Our target is a BcpO-related WXXGXW repeat protein from unclassified Flavobacteriales, possibly just one domain of it.

Target sequence: MFNLLLVSTFFCFGQKEGPIVLNKLDNPEPIKKITIQKRSQTWIEGQWNVDNNNYKWVTGHWVPKRVGYHFINGLWIEKGNGWVWRDGYWETVPIKKWKLMYS

Starting binder: MNDEEDEDFEIMFEVFEEFLDELVEEEDADEALAVGEAIFQNMLEIIEAMSGNSPKGRERVRKVERAYRRFKRRVRRYHAMRLRSRGLPPQ

Modelled complex:
């Protein structure tokens, strides 16, 4: 029996990486560390974002927290003779575990 | 297991109320309302995934909606009180 849930969950994951570059792109600004804590918002560091098979830089900014989610920063991954960027994404976390991480 | 789902919802609702409480005193009322709406939509998404269009899901939506409406009123009241403390008439 084919599982419909498996089919429906994979079509969103096919586009996480940008084009191959020979060397990692330099960040146009230094990564800022935030010392201020907010209860309802989280800081996302400046990072690359894949947009129409190109790279754009998104500066560091505050976003609302998502109950039951944790943000994973993007990173460069070796591919062939170069590098690709994998976009940051929100990872689901079980609510009781999420509450422990939040507290 | 309905008891475990109810416990999970109560945890999420408690956190939701804590987030809204922090936002009420945000100096920028427009920012407070925008962040509050995003968090409210996140709660609606979780309830849909947890309970769907069931009677329990609708009850949870109503509870979250009431808290959200109260929050918006509190933000407006707080902003109006700040204008009065500066000697300015309310808008």
């Amino acid at each position: 029996m084919f599982n419909l849930l498996l089919v429906s969950t994979f079509f969103c994951f096919g586009q996480k990486e940008g084009p191959i570059v020979l060397n990692k792109l330099d960040n146009p600004e230094p990564i800022k560390k935030i010392t201020i804590q907010k209860r309802s918002q989280t800081w996302i560091e400046g990072q690359w974002n894949v947009d129409n098979n190109n790279y754009k830089w998104v500066t560091g900014h505050w976003v609302p927290k998502r109950v039951g989610y944790h943000f994973i920063n993007g990173l460069w991954i070796e591919k062939g003779n170069g590098w690709v960027w994998r976009d940051g994404y929100w990872e689901t976390v079980p609510i009781k575990k999420w509450k422990l991480m939040y507290s | 297991m309905n008891d475990e789902e109810d416990e999970d919802f109560e945890i999420m609702f408690e956190v939701f109320e804590e987030f809204l409480d922090e936002l009420v005193e945000e100096e920028d009322a427009d920012e407070a309302l925008a962040v509050g709406e995003a968090i409210f939509q996140n709660m609606l998404e979780i309830i849909e995934a947890m309970s769907g269009n069931s009677p329990k899901g609708r009850e949870r939506v109503r509870k979250v909606e009431r808290a959200y409406r109260r929050f918006k009123r509190r933000v407006r009241r707080y902003h109006a009180m700040r204008l009065r403390s500066r000697g300015l008439p309310p808008q």

Every structure here is computed, and the effect of each swap is inferred from a model of the interface, not measured.

## Position 18

We begin with E18D, in the binder's first helix, and predicted affinity increases. Glu18 only grazes the target's Arg39. Aspartate rests against that arginine, forms a salt bridge with it, and hydrogen bonds to both its backbone and the target's Tyr102. The charge is unchanged, so the shorter side chain probably places it better. This mutant becomes our baseline, the design to beat.

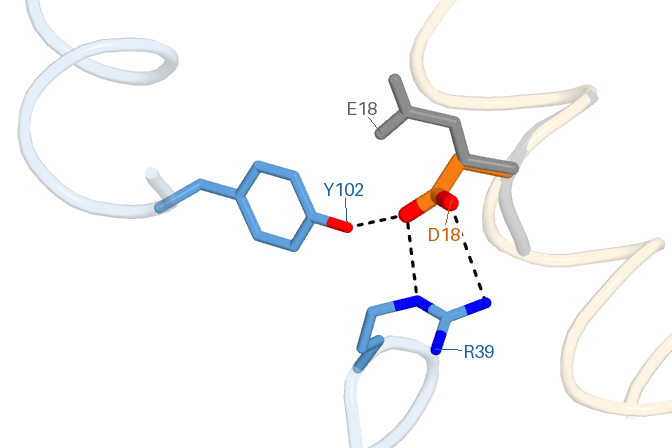
E18D beside the target's Arg39 and Tyr102, with the old side chain in gray, the new one in orange and target residues in blue. The close-ups each come from a single predicted structure, whose polar contacts are dashed; the text follows the consensus of the predictions, so the two can differ.

## Position 23

Further along that helix, L23A scores below the baseline. Leu23 lies against the target's Ser40, and alanine makes no lasting contact. The binder's Val35 also comes away from the target's Pro64, so leucine's bulk may support the packing around it. We keep Leu23.

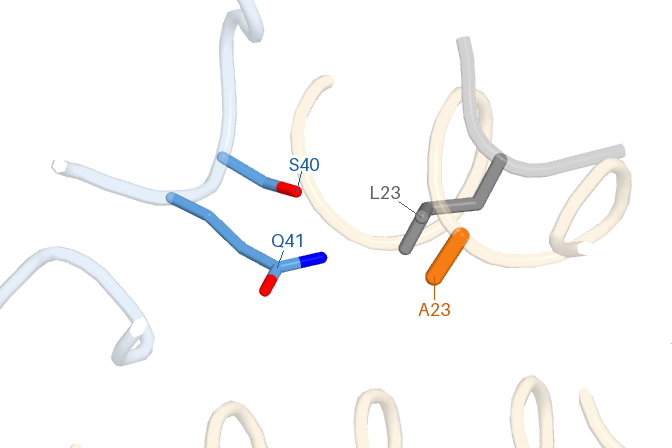
L23A with the target's Ser40 and Gln41.

## Positions 8 and 18

The double mutant D8L/D18Q is predicted to bind much more weakly. Leu8 touches the target's Ile95 and Lys96 but cannot keep aspartate's salt bridge to the lysine. Neutral Gln18 loses the whole network with the target's Arg39 and Tyr102. Two acids have gone from the first helix at once, so this mutant alone cannot tell us which matters. Both aspartates stay.

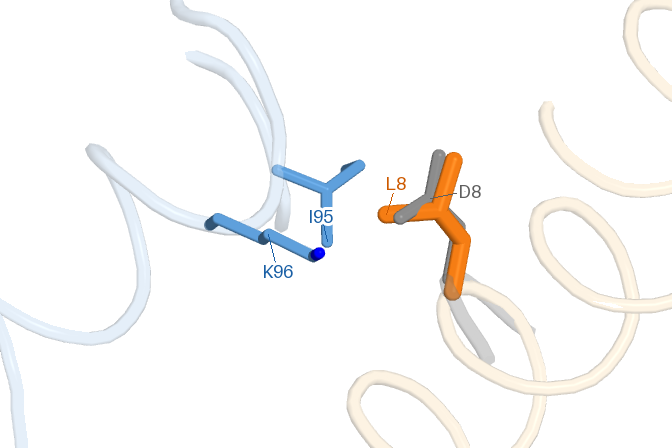
The D8L swap with the target's Ile95 and Lys96.

## Positions 26 and 39

Next is E26M/I39L, which is computed to be favorable. Binder position 26, in a loop, has no persistent target contact with either side chain. Position 39, in the second helix, only brushes the target's Ser40, Pro64 and Lys65, before and after. The contacts don't explain the gain, and we can't credit either swap alone. Both enter the baseline.

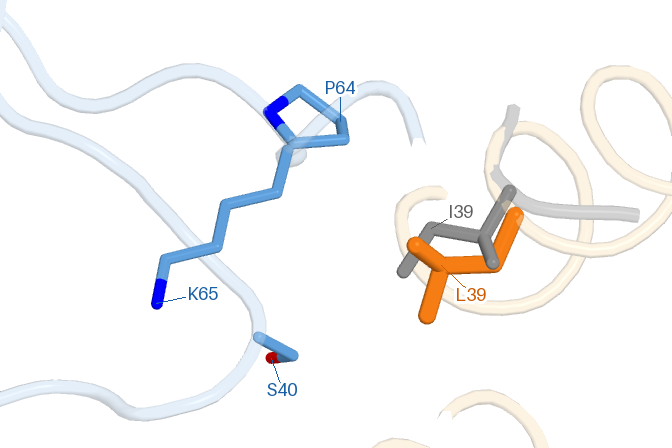
The I39L swap with the target's Ser40, Pro64 and Lys65.

## Positions 19 and 38

With F19E/A38L, the mutant scores far below the baseline. The model cannot settle on a reliable pose, so we have only the old contacts to reason from. Phe19 lies against the target's Arg39, Ser40, Lys65 and Trp98, while Ala38, in the second helix, sits on the target's Pro64. Burying a charge at 19 could be costly, and so could crowding the proline with leucine. We take neither swap.

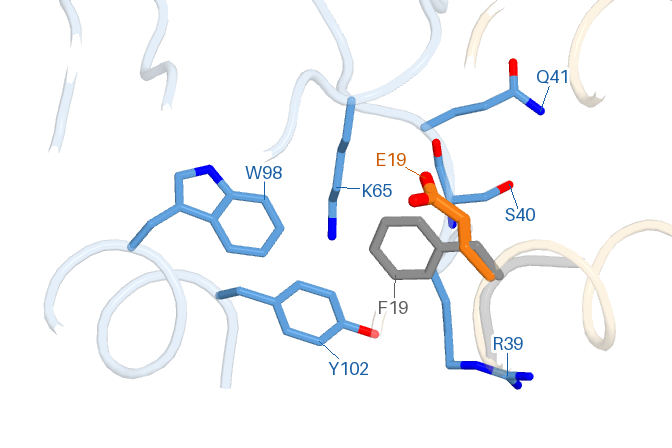
F19E, overlaid on the earlier design's pose, with the target's Arg39, Ser40, Gln41, Lys65, Trp98 and Tyr102.

## Position 19

Now we try F19M, and the mutant is predicted to bind more tightly. Methionine keeps the contacts with the target's Arg39, Ser40 and Lys65, and trades Trp98 for Tyr102. The binder's Val15 and Asp18 now also press against that tyrosine, although Asp18 gives up its backbone hydrogen bond to Arg39. A flexible, nonpolar chain may let this patch close up better than a rigid ring does. Met19 joins the baseline.

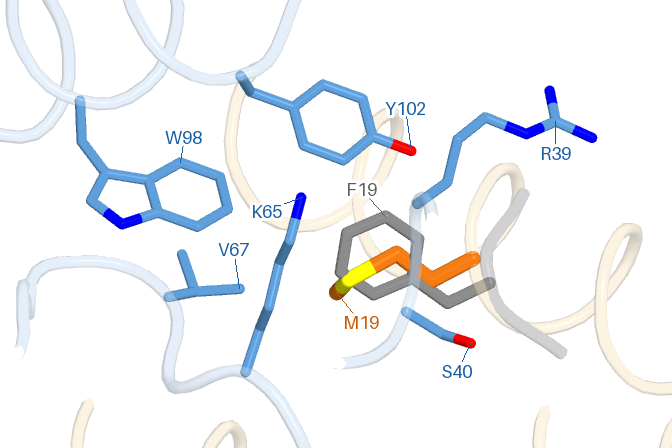
F19M among the target's Arg39, Ser40, Lys65, Val67, Trp98 and Tyr102.

## Position 15

One helical turn back, V15A leaves predicted affinity about the same. Valine touches Trp98, Lys99 and Tyr102 on the target's helix, whereas alanine reaches only Trp98. So a visible contact need not be an essential one. With nothing gained, Val15 remains.

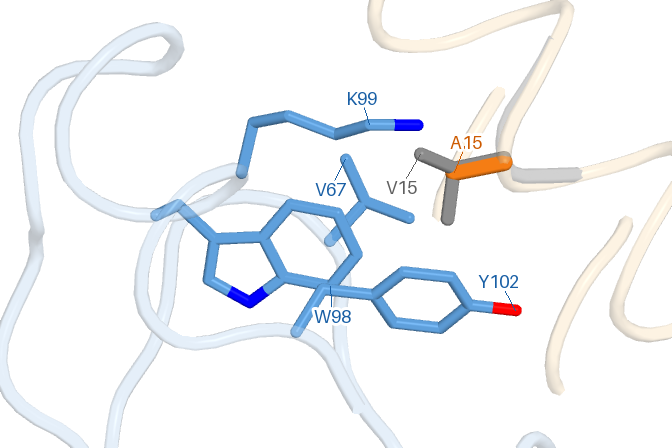
V15A with the target's Val67, Trp98, Lys99 and Tyr102.

## Position 8

On its own, D8L scores level with the baseline. Again leucine lies against the target's Ile95 and Lys96, and the salt bridge disappears. Think back to D8L/D18Q: the baseline has changed since then, but this result points to losing Asp18 as the likely cause of that large drop. We stay with Asp8.

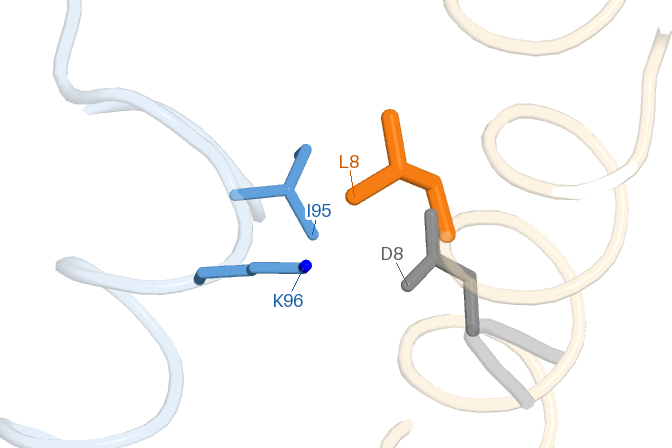
D8L next to the target's Ile95 and Lys96.

## Position 2

Near the binder's N-terminus, N2S is computed to be neutral. Neither asparagine nor serine holds a contact with the target from this loop, which fits the result. The baseline is unchanged.

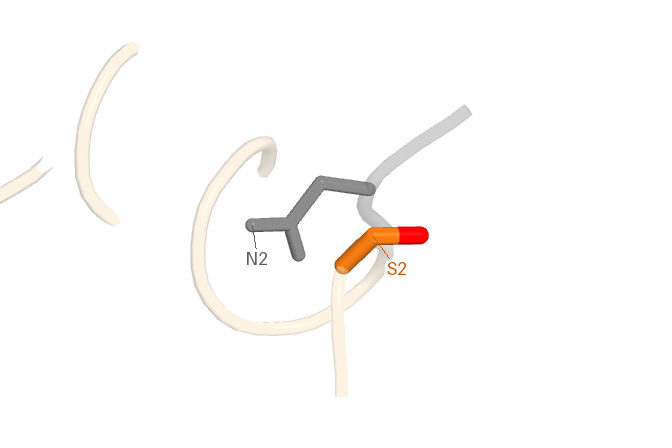
N2S, with no target residue near enough to be drawn.

## Position 35

In the second helix, V35I makes no real difference to predicted affinity. Isoleucine meets the target's Gln41 and Pro64 just as valine does, so its extra carbon finds no new partner. A salt bridge appears elsewhere, between the binder's Glu4 and the target's Lys96, without evident benefit. We keep valine.

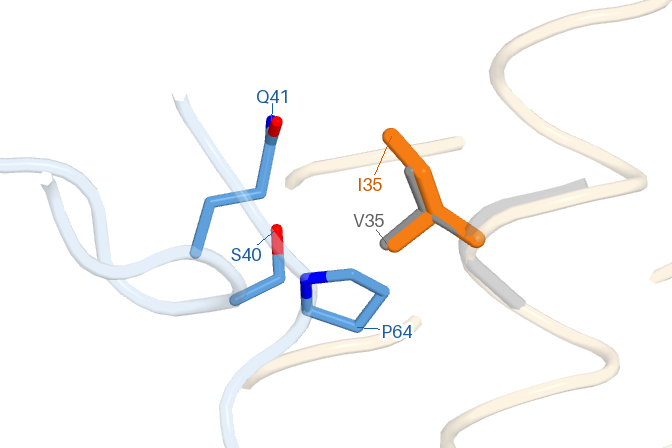
V35I with the target's Ser40, Gln41 and Pro64.

## Positions 22 and 35

The pair E22Y/V35L is computed to be unfavorable. Leu35 preserves the contacts with the target's Gln41 and Pro64. Glu22, in the first helix, lies along the target's Lys38 and Arg39, and hydrogen bonds to the backbone of Arg39 and Ser40 and to the serine's side chain. Tyrosine merely leans on Arg39.

Other contacts shift too. The binder's Asp18 and Met19 stop packing against Arg39, and Asp8 loses its salt bridge, while Glu14 gains one with the target's Lys99. The missing hydrogen bonds at 22 are a plausible cause, though the swaps come together. Neither is kept.

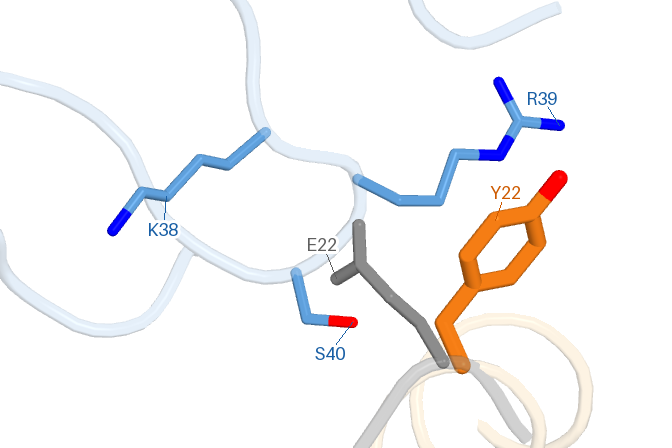
The E22Y swap with the target's Lys38, Arg39 and Ser40.

## Position 39

Predicted affinity decreases with L39G. The binder's leucine only skims the target's Ser40, Pro64 and Lys65, and glycine has no stable contact. Meanwhile, the binder's Met19 slips off the target's Arg39, and Asp18 packs less closely with Tyr102. Leucine may brace these residues, and glycine also tends to loosen a helix. Leu39 stays.

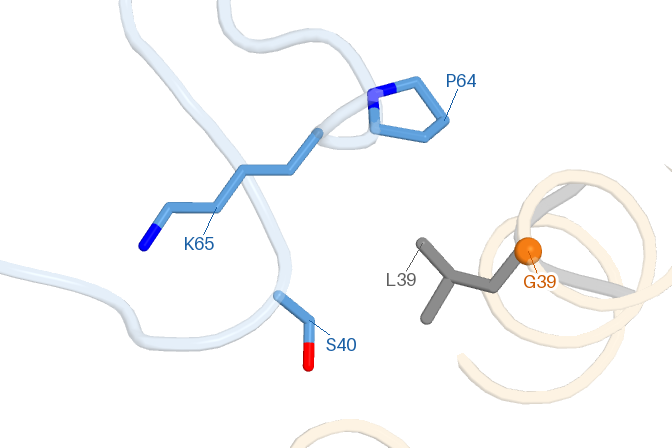
L39G with the target's Ser40, Pro64 and Lys65.

## Position 46

Further down the second helix, I46V scores on a par with the baseline. Isoleucine rests on the target's Val67, which the shorter valine hardly reaches. That bit of nonpolar contact seems to contribute little. We retain Ile46.

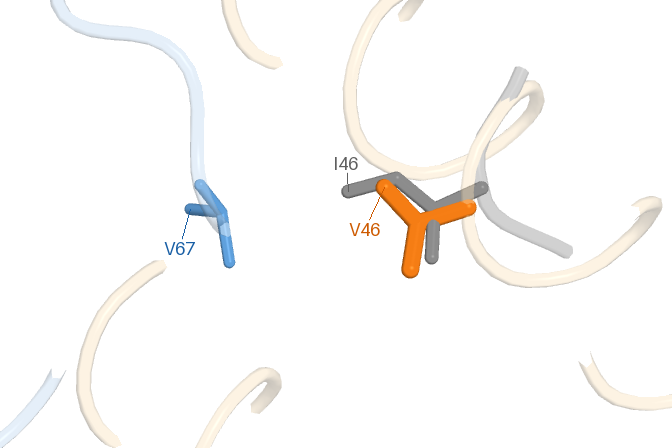
I46V beside the target's Val67.

## Position 22

The single swap E22L is computed to be strongly unfavorable. Leucine still touches the target's Arg39, but it loses Lys38, and its side chain cannot hydrogen bond to the Arg39–Ser40 loop. We see the same wider rearrangement as with tyrosine, including a new backbone hydrogen bond from the binder's Met19 to Ser40, which evidently fails to compensate. This time position 22 is isolated, and the carboxylate looks like an anchor. We hold on to Glu22.

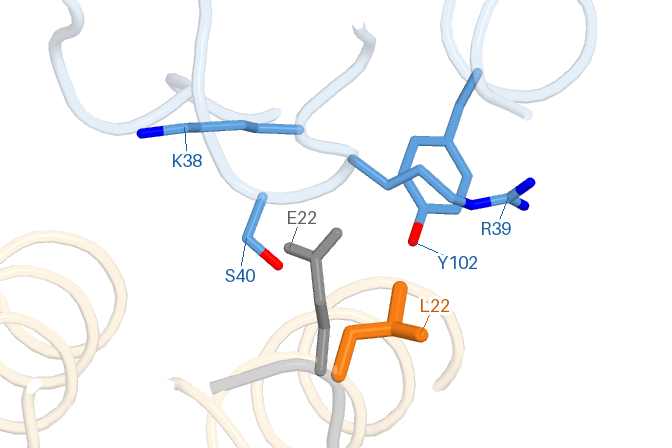
E22L with the target's Lys38, Arg39, Ser40 and Tyr102.

## Position 8 again

For D8E, predicted affinity is essentially unchanged. Glutamate keeps the charge, yet it loses the salt bridge to the target's Lys96 and makes only glancing contact with that residue and Ile95. As with leucine, the bridge appears dispensable. Asp8 remains in the baseline.

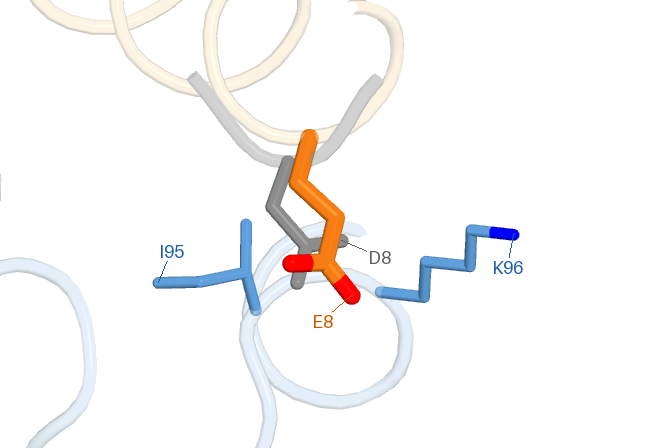
D8E with the target's Ile95 and Lys96.

## Position 42

Back in the second helix, the N42R mutant is predicted to bind more weakly. Asn42 sits against the target's Arg66 and Val67 and hydrogen bonds to the valine's backbone. Arginine keeps that bond and reaches the target's Tyr69, but it stops packing on Val67 and brings a positive charge close to Arg66. Repulsion is a likely explanation, and we keep Asn42.

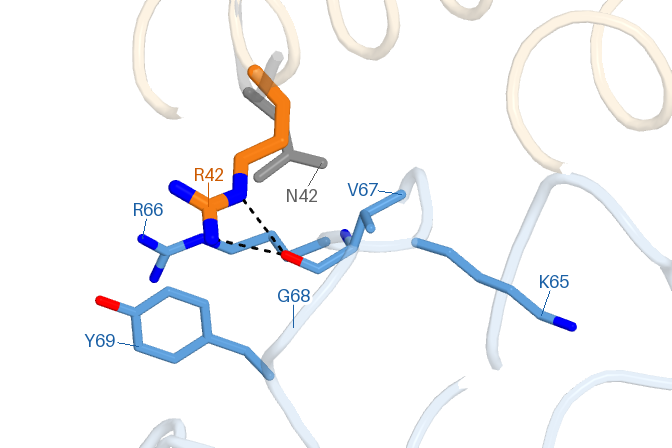
N42R alongside the target's Lys65, Arg66, Val67, Gly68 and Tyr69.

## Positions 35 and 41

Combining two second-helix swaps, V35I/Q41E scores about even with the baseline. Ile35 again covers the target's Gln41 and Pro64. The binder's own residue 41 makes no regular target contact as glutamine or glutamate, so the added charge has no apparent partner. Neither swap is adopted.

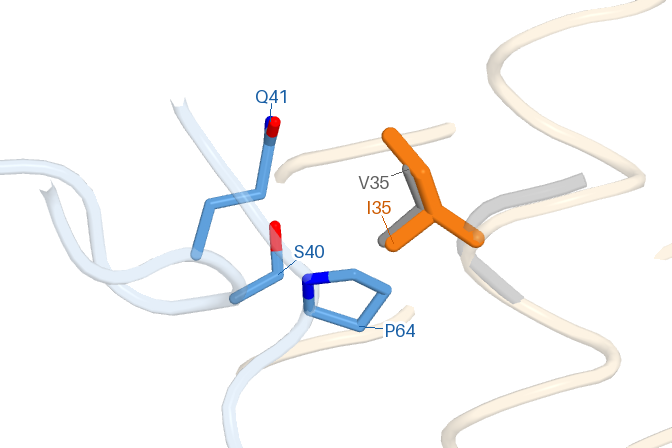
The V35I swap with the target's Ser40, Gln41 and Pro64.

## What this target wants

Our best design carries E18D/F19M/E26M/I39L. It scores far above the starting binder, and its interface is predicted with confidence.

Final binder: MNDEEDEDFEIMFEVFEDMLDELVEMEDADEALAVGEALFQNMLEIIEAMSGNSPKGRERVRKVERAYRRFKRRVRRYHAMRLRSRGLPPQ

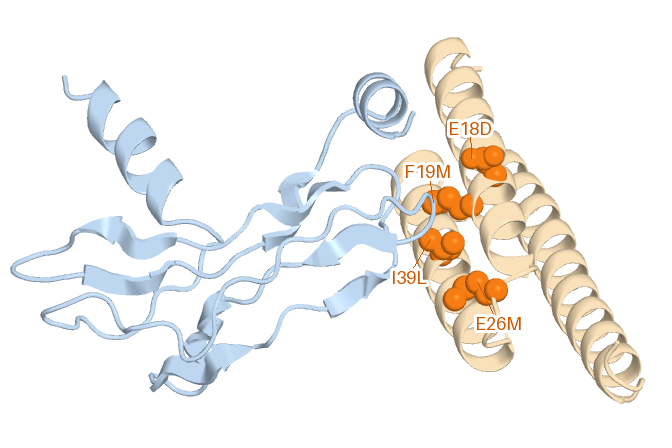
The whole final complex, with the target in pale blue, the binder in pale orange and the side chains that differ from the start as orange spheres.

Above all, the predictions favor two well-placed acids on the binder's first helix. Asp18 joins the target's Arg39 and Tyr102, and Glu22 hydrogen bonds to the loop at Arg39 and Ser40. Between them, position 19 does best with flexible, nonpolar methionine. Leucines at 23 and 39 are favored over much smaller residues, and neutral Asn42 suits the target's backbone beside Arg66.

The binder's Ile11 and Met12 cover the target's Ile95, though neither is tested here. There is more freedom at binder positions 8, 15, 35 and 46, where the single swaps we tried hardly change predicted affinity.

The predictions argue against replacing the acid at 22, and probably the one at 18, against stripping the side chains at 23 or 39, and against a positive charge facing the target's Arg66. They also disfavor combining a charge at 19 with extra bulk at 38.